The starting design was a 78-residue minibinder directed at a tail assembly chaperone from Erysipelotrichaceae, or possibly one domain of that protein. All structures and effects on binding described here were computed, and none was measured.

Target sequence: MEITIKNKTYPLKASFAFLKKIESMDRRTADGTEMDMGLVNAIVMARDTGDMRYLVDLIWALNAGQKPVLERSAVESYLEDECEDPEALLNEVIDFLSRANVCKLRLKKMGIIKEQATENPSLSA

Starting design: MKVTYEEDGIEFSADGTKLIVKYNGKTLTIDTKKLDYDDVRKKIKAFLKKIDPEQADKLWKAALASLNVMAQYVARNQ

Modelled complex:
């Protein structure tokens, strides 16, 4: 996946560098167990609360380990001034992550995304 | 084994296949075996809006974070 900001194109890759960066952003402890919640919470919060700061975190982290380097402030300015449809961008990012090897199994296992390879389109009921 | 997580006055606990949500002295019990994530999420939102409609929107991020912690804890220990 790629994003173009001010006529410059940045690669976005669902890499282990992405996973490490996004997961470090939110750590929780339950029953003495520390859990990395950054991936899950960024997706769920962006989708379900409309807080665009989580979309910024996702895009910025997706550039981890890539060239050219995308600064967080550039993503913020893009969403503020240039992006015409932030909801469409969010849906594209979530769709990309739902197919990504490094995270798709966890997201499906937690029930946050649907198993799209199933037969009928969403009418299980 | 029971696990408990609390944030902003909302207490989540898992006991077998039951997810238990407590807020303002009220209790919601959800059987997670037959419900997907979206169904559970909607039930919790409705529970908070019914009990405290003025605070429900403020608490929703905390409720979602707590749900996600519980879902990950359960998935990890299966």
């Amino acid at each position: 996946m790629e994003i173009t900001i001010k006529n410059k194109t940045y690669p976005l890759k669902a890499s282990f560098a992405f996973l490490k960066k996004i997961e470090s952003m939110d750590r929780r402890t339950a029953d003495g167990t520390e859990m990395d919640m950054g991936l899950v919470n960024a997706i769920v919060m962006a989708r379900d609360t409309g807080d665009m700061r989580y979309l910024v975190d996702l895009i910025w982290a997706l550039n981890a380990g890539q060239k050219p380097v995308l600064e967080r402030s550039a993503v913020e300015s893009y969403l503020e001034d240039e992006c015409e449809d932030p909801e469409a961008l969010l849906n594209e990012v979530i769709d990309f992550l739902s197919r990504a090897n490094v995270c798709k199994l966890r997201l499906k296992k937690m029930g946050i995304i649907k198993e799209q390879a199933t037969e009928n389109p969403s009418l299980s009921a | 084994m029971k696990v408990t997580y609390e944030e902003d006055g909302i207490e989540f606990s898992a006991d077998g296949t039951k997810l238990i949500v407590k807020y303002n002295g009220k209790t919601l019990t959800i059987d997670t075996k037959k419900l997907d994530y979206d169904d559970v999420r909607k039930k919790i939102k409705a529970f908070l809006k019914k009990i405290d409609p003025e605070q429900a929107d403020k608490l929703w991020k905390a409720a979602l974070a707590s749900l996600n912690v519980m879902a990950q804890y359960v998935a990890r220990n299966q």

The binder laid its second helix across the target. Along it, Lys61 paired with target Asp51, Leu64 rested on target Val44 and Met45, and Asn68 hydrogen-bonded to target Asn41. Binder Val69, Gln72 and Tyr73 gathered around target Met35. From the binder's first strand, Tyr5 and Glu7 held target Arg28. From its first helix, Tyr37 lay against target Gly111 and Ile112, and Arg41 paired with target Asp48.

## Mutant 1: Tyr73Val/Ala75Leu

Tyr73Val/Ala75Leu, both in the second helix, was predicted to bind better than the starting design. Valine gave up the tyrosine's hydrogen bond to target Asp31 but still touched Met35. Leucine reached target Lys109 and Met110, where alanine had made no lasting contact. The added hydrophobic packing may explain the gain, although neither substitution was tested alone. This became the best design so far.

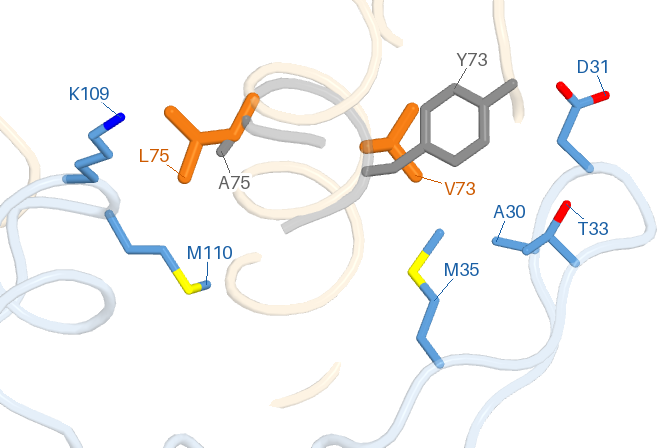
Tyr73Val/Ala75Leu, with old side chains gray, new ones orange, and target Ala30, Asp31, Thr33, Met35, Lys109 and Met110 blue. The close-ups each come from a single predicted structure, whose polar contacts are dashed; the discussion ignores those that don't recur across predictions.

## Mutant 2: Tyr5Asp/Arg76Lys

With Tyr5Asp/Arg76Lys, predicted binding was far weaker. In the best design so far, Tyr5 hydrogen-bonded to target Arg28, while Arg76, late in the second helix, formed a salt bridge with target Asp31 and a hydrogen bond with Thr33. The shorter replacements may not have reproduced these bonds, but the mutant could not be placed reliably on the target.

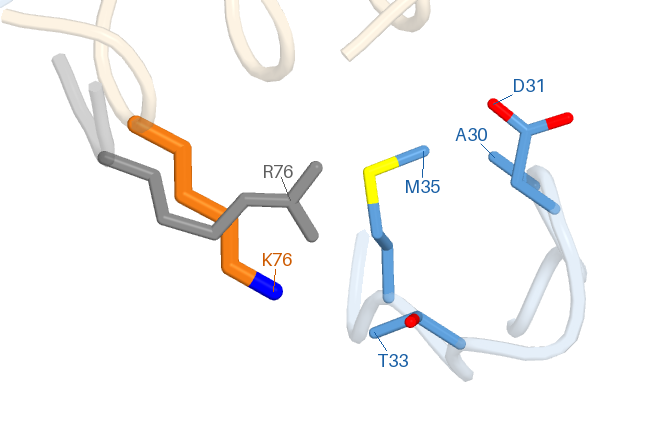
Arg76Lys near target Asp31, Thr33 and Met35.

## Mutant 3: Trp60Phe/Gln72Met

Trp60Phe/Gln72Met was predicted to bind far worse. In the second helix, Trp60 had only grazed target Asp48 and Thr49, and phenylalanine made no lasting contact. Methionine replaced glutamine's hydrogen bond to target Arg106 with packing. Binder Tyr37 gained contacts while Tyr5 and Lys61 lost some, suggesting that the binder had shifted.

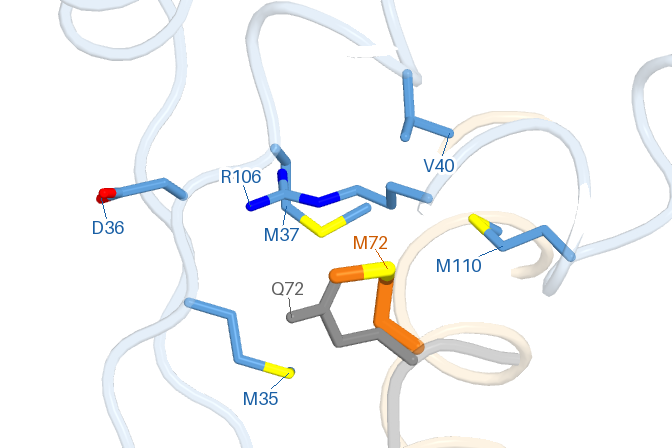
Gln72Met among target Met35, Met37, Arg106 and Met110.

## Mutant 4: Ala65Gln/Arg76Tyr

With Ala65Gln/Arg76Tyr, predicted binding was much weaker, and no dependable complex emerged. Ala65, midway along the second helix, sat just within reach of target Arg28, Asn41 and Met45, so glutamine may have been crowded there. Tyrosine also lacked the charge that had paired Arg76 with target Asp31.

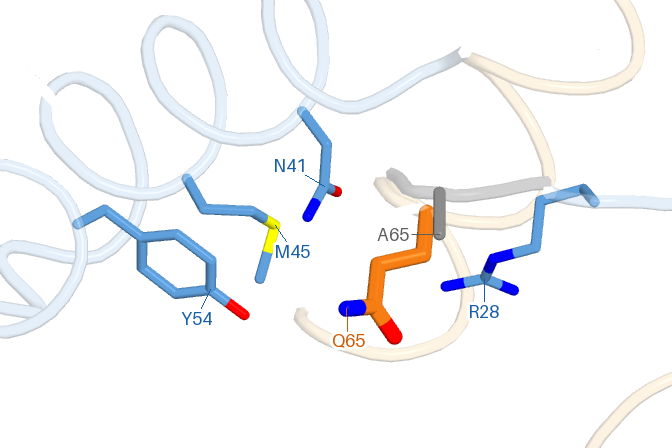
Ala65Gln beside target Arg28, Asn41, Met45 and Tyr54.

## Mutant 5: Trp60Phe

Trp60Phe alone was predicted to bind far worse, leaving the binder's position uncertain. The tryptophan's faint contacts with target Asp48 and Thr49 did not explain so large a loss. Its bulky ring may instead have supported the binder's own fold.

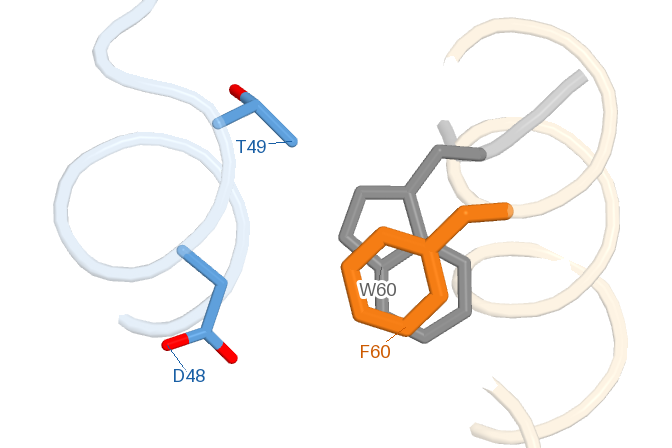
Trp60Phe near target Asp48 and Thr49.

## Mutant 6: Val3Arg/Leu64Lys

Val3Arg/Leu64Lys gave far weaker predicted binding and no trustworthy placement. Val3, near the binder's N-terminus, had touched target Asp31, and Leu64 had covered target Val44, Met45 and Asp48. Burying a charge against valine and methionine is costly, which made the lysine a plausible cause, though the pair did not isolate it.

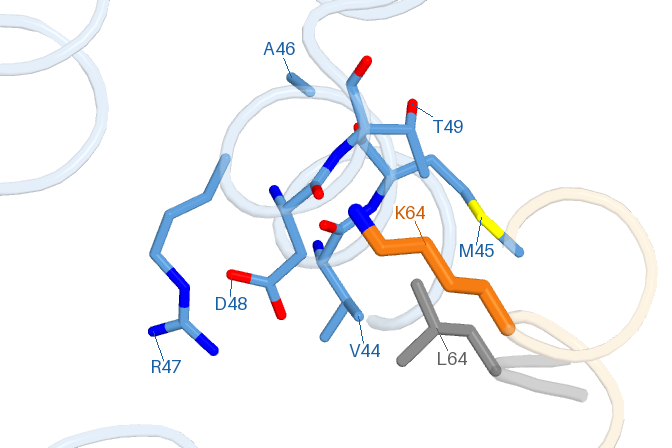
Leu64Lys, laid onto the earlier design's pose, near target Val44, Met45 and Asp48.

## Mutant 7: Glu7Tyr/Ala65Ile

The Glu7Tyr/Ala65Ile mutant was predicted to bind much worse. Tyrosine removed the charge behind the salt bridge to target Arg28, and branched isoleucine added bulk close to that same arginine. Either could have disturbed the fit, but the modelled complex was too uncertain to show how.

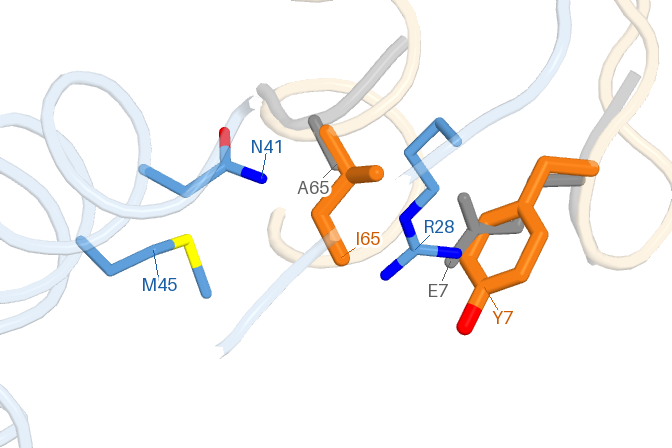
Glu7Tyr/Ala65Ile around target Arg28, Asn41 and Met45.

## Mutant 8: Val3Lys/Glu7Asp

For Val3Lys/Glu7Asp, predicted binding was far weaker, and the mutant found no convincing position on the target. Lysine replaced the valine beside target Asp31. Aspartate kept the charge of Glu7 but was one carbon shorter, and perhaps fell short of target Arg28.

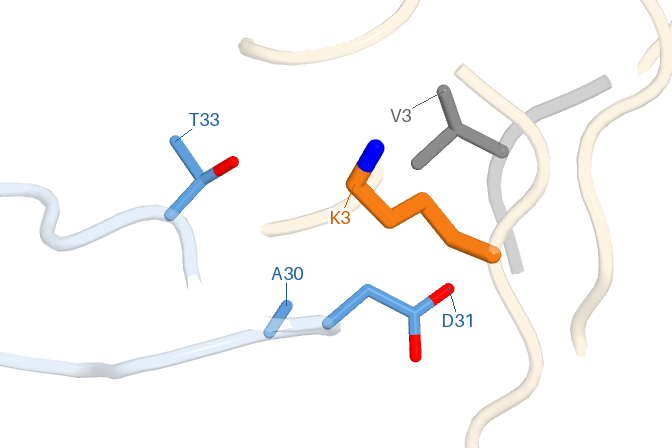
Val3Lys near target Ala30, Asp31 and Thr33.

## Mutant 9: Asn68Ala/Val69Phe

Asn68Ala/Val69Phe was predicted to bind far worse. Alanine lost the hydrogen bond to target Asn41 and only brushed Val40. Phenylalanine extended the valine's contact with target Arg28 to Ala30, Met35 and Met37, while binder Tyr5 lost its bond to Arg28. Broader packing apparently did not make up for the lost polar contacts.

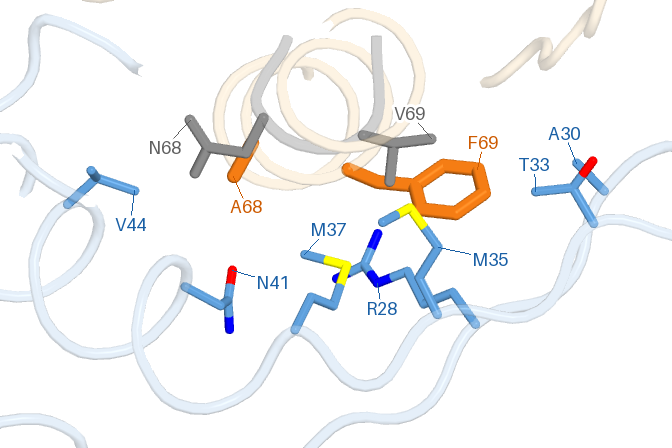
Asn68Ala/Val69Phe against target Arg28, Met35, Met37 and Asn41.

## Mutant 10: Tyr5Thr/Gln72Ile

For Tyr5Thr/Gln72Ile, predicted binding was much weaker, and the arrangement of the chains was unresolved. Threonine was probably too short to reach target Arg28 as tyrosine had. Isoleucine might have suited target Met35 and Met37, but its side chain could not accept a hydrogen bond from Arg106.

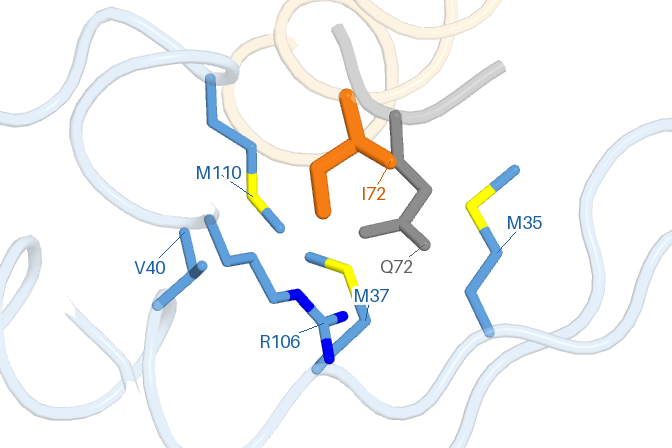
Gln72Ile among target Met35, Met37 and Arg106.

## Mutant 11: Lys61Phe/Arg76His

Lys61Phe/Arg76His was predicted to bind far worse. Lys61 had lain across target Met45 and Thr49 and paired with Asp51, whereas phenylalanine touched only Thr49. Histidine lost the arginine's hold on target Asp31 and Thr33. These losses seemed to outweigh both a new salt bridge from binder Asp38 to target Arg47 and any relief of the repulsion between Lys61 and target Arg53.

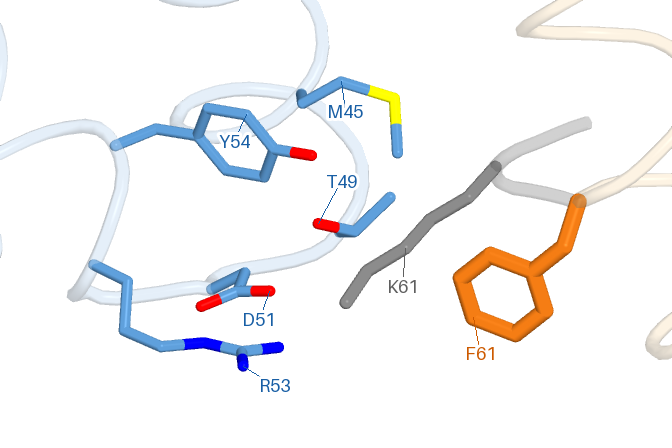
Lys61Phe beside target Met45, Thr49, Asp51 and Arg53.

## Mutant 12: Leu64Trp/Arg76His

Leu64Trp/Arg76His made predicted binding far weaker, with no reliable complex to inspect. Tryptophan may have been too large for the leucine's place on target Val44 and Met45. Histidine, short and mostly neutral, was also unlikely to keep the salt bridge to target Asp31.

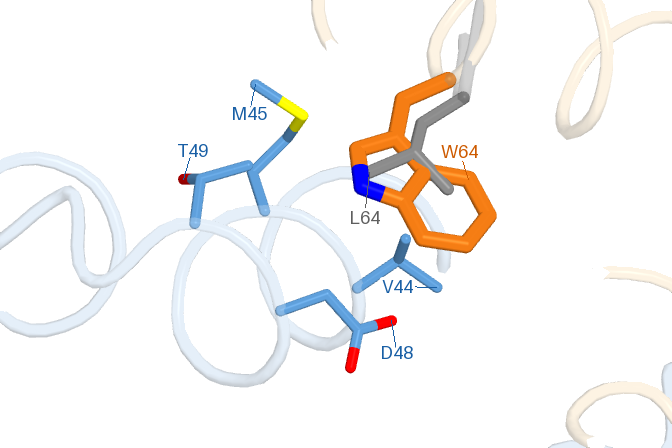
Leu64Trp over target Val44, Met45, Asp48 and Thr49.

## Mutant 13: Gln72Met

On its own, Gln72Met was predicted to bind far worse. Methionine kept the packing against target Met35 and Met37 and added Met110, but touched Arg106 without hydrogen-bonding to it. In this version of the binder, the amide's bond appeared to be worth more than the extra nonpolar contact.

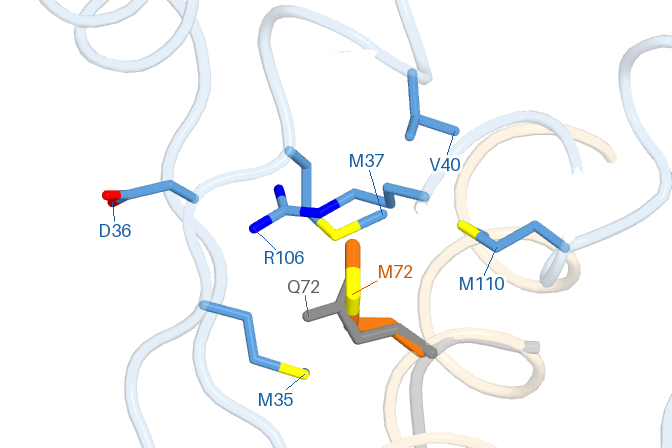
Gln72Met beside target Met35, Met37, Arg106 and Met110.

## Mutant 14: Leu64Val/Arg76Tyr

With Leu64Val/Arg76Tyr, predicted binding was much weaker, and where the binder sat was unclear. Valine stayed hydrophobic but may have been too short to cover target Val44 and Met45. Removing the arginine that paired with target Asp31 could equally have been responsible.

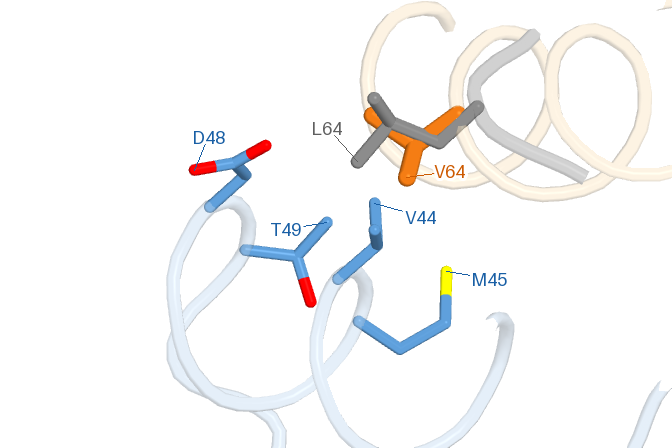
Leu64Val facing target Val44, Met45, Asp48 and Thr49.

## Mutant 15: Gln55Asn/Ser66Gly

Gln55Asn/Ser66Gly was predicted to bind better. Neither of these second-helix positions held a lasting target contact before or after, so the contacts offered no explanation. An effect on how the helix sat within the binder was possible. Both substitutions joined Tyr73Val/Ala75Leu in the best design so far.

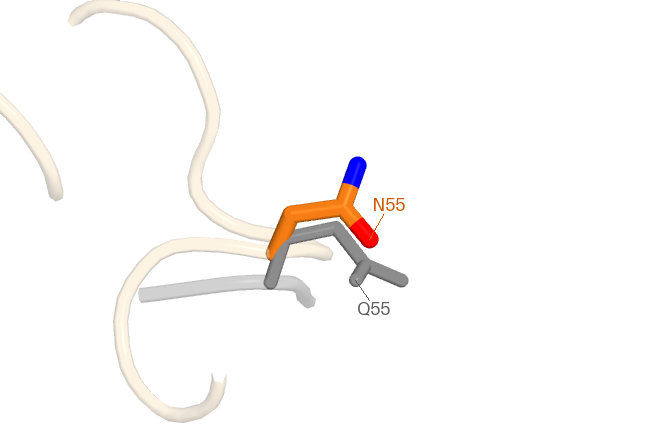
Gln55Asn, with no target residue close enough to draw.

## Mutant 16: Tyr5Gln/Asp36Tyr

Against that new reference, Tyr5Gln/Asp36Tyr was predicted to bind far worse and could not be positioned with confidence. Binder Asp36, in the loop before the first helix, had only skimmed target Lys114. Losing the Tyr5 hydrogen bond to target Arg28 was one possible cause, and disturbing the loop was another.

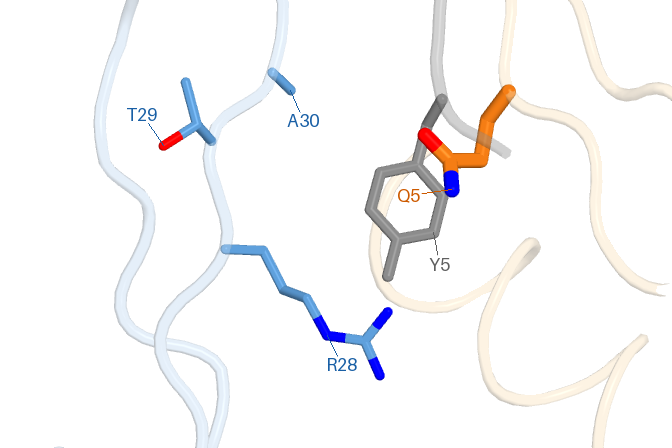
Tyr5Gln near target Arg28, Thr29 and Ala30.

## Mutant 17: Lys61Ala/Leu64Lys

Lys61Ala/Leu64Lys gave far weaker predicted binding and an ill-defined complex. Alanine could not keep the salt bridge to target Asp51, and the new lysine put a charge where leucine had met target Val44 and Met45. Both parts of the helix probably matched the target less well.

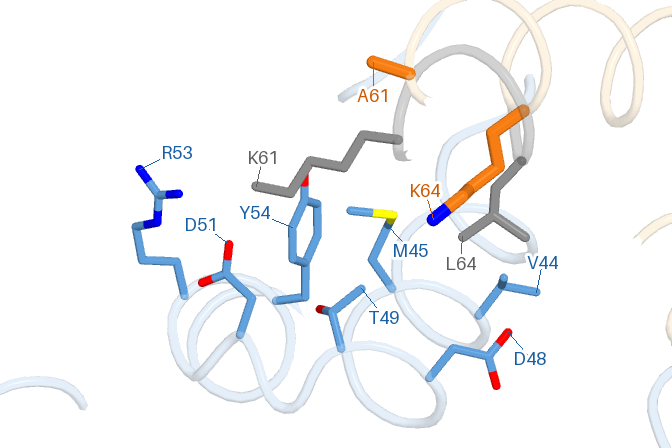
Lys61Ala/Leu64Lys near target Val44, Met45, Asp51 and Arg53.

## Mutant 18: Val3Lys

Val3Lys alone was predicted to bind better and was carried into the best design so far. Valine had rested against target Asp31, whereas lysine made only glancing contact and no salt bridge. Longer-range attraction to the aspartate may have helped. The result pointed to Glu7Asp as the liability in mutant 8, although the background had since changed.

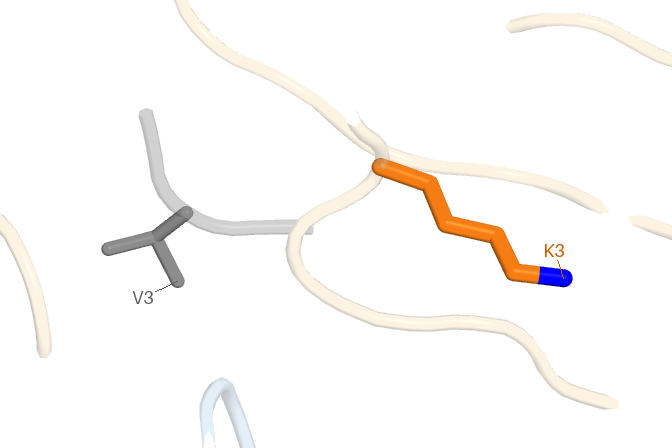
Val3Lys, with the old binder laid onto the new pose and no target residue close enough to draw.

## Mutant 19: Gln72Met

In the updated design, Gln72Met left predicted binding about the same and was not kept. As in mutant 13, methionine traded the hydrogen bond to target Arg106 for packing against Arg106 and Met110. The contacts did not explain the different outcome, which suggested that the cost of this trade depended on the rest of the binder.

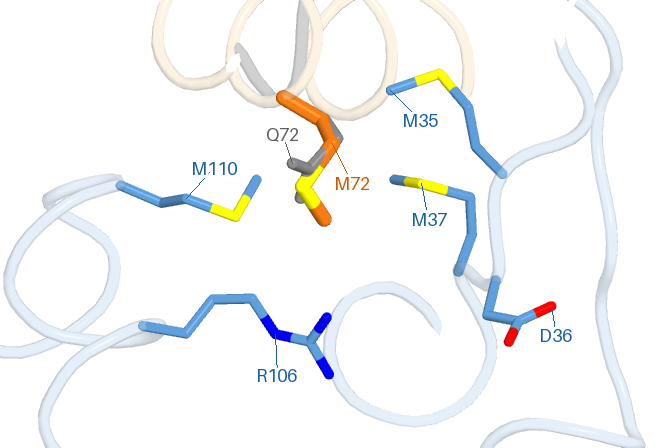
Gln72Met near target Met35, Asp36, Met37, Arg106 and Met110.

## The final design

Mutant 18 was the best overall. It carried Val3Lys/Gln55Asn/Ser66Gly/Tyr73Val/Ala75Leu and was predicted to bind far better than the starting design, with a confidently modelled interface.

Final design: MKKTYEEDGIEFSADGTKLIVKYNGKTLTIDTKKLDYDDVRKKIKAFLKKIDPENADKLWKAALAGLNVMAQVVLRNQ

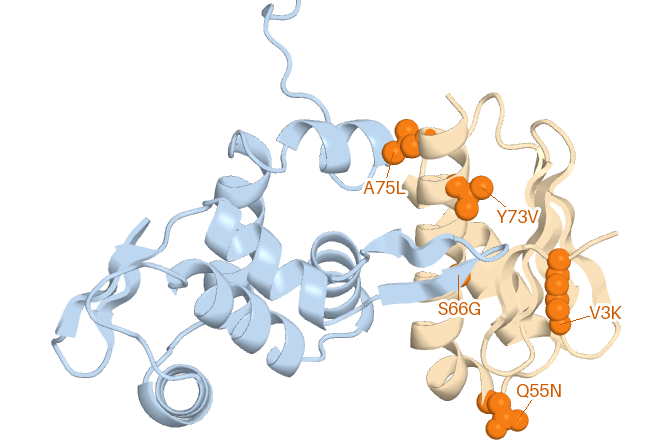
The whole final complex, with the target pale blue, the binder pale orange and the side chains that differ from the start as orange spheres.

The predictions favored a helix with aliphatic side chains facing the target's methionine-rich surface: Leu64 on target Val44 and Met45, Val69 and Val73 on target Met35, and Leu75 on target Lys109 and Met110. Around these, they favored polar partners of sufficient reach: Tyr5 and Glu7 for target Arg28, Lys61 for target Asp51, and Asn68 for target Asn41. Binder Arg76 finished against target Thr33 and Met35, and every mutant that replaced it was predicted to bind worse. Most of these preferences came from paired substitutions and remained inferences, while the contacts of binder Tyr37 and Arg41 persisted without being tested.

Single substitutions supported lysine at binder position 3, tryptophan at 60, and glutamine as the safer choice at 72, opposite target Arg106. The changes to avoid, as far as the paired predictions could show, were shortening the binder's partners for target Arg28, removing its salt bridges, enlarging Ala65, and charging or resizing Leu64.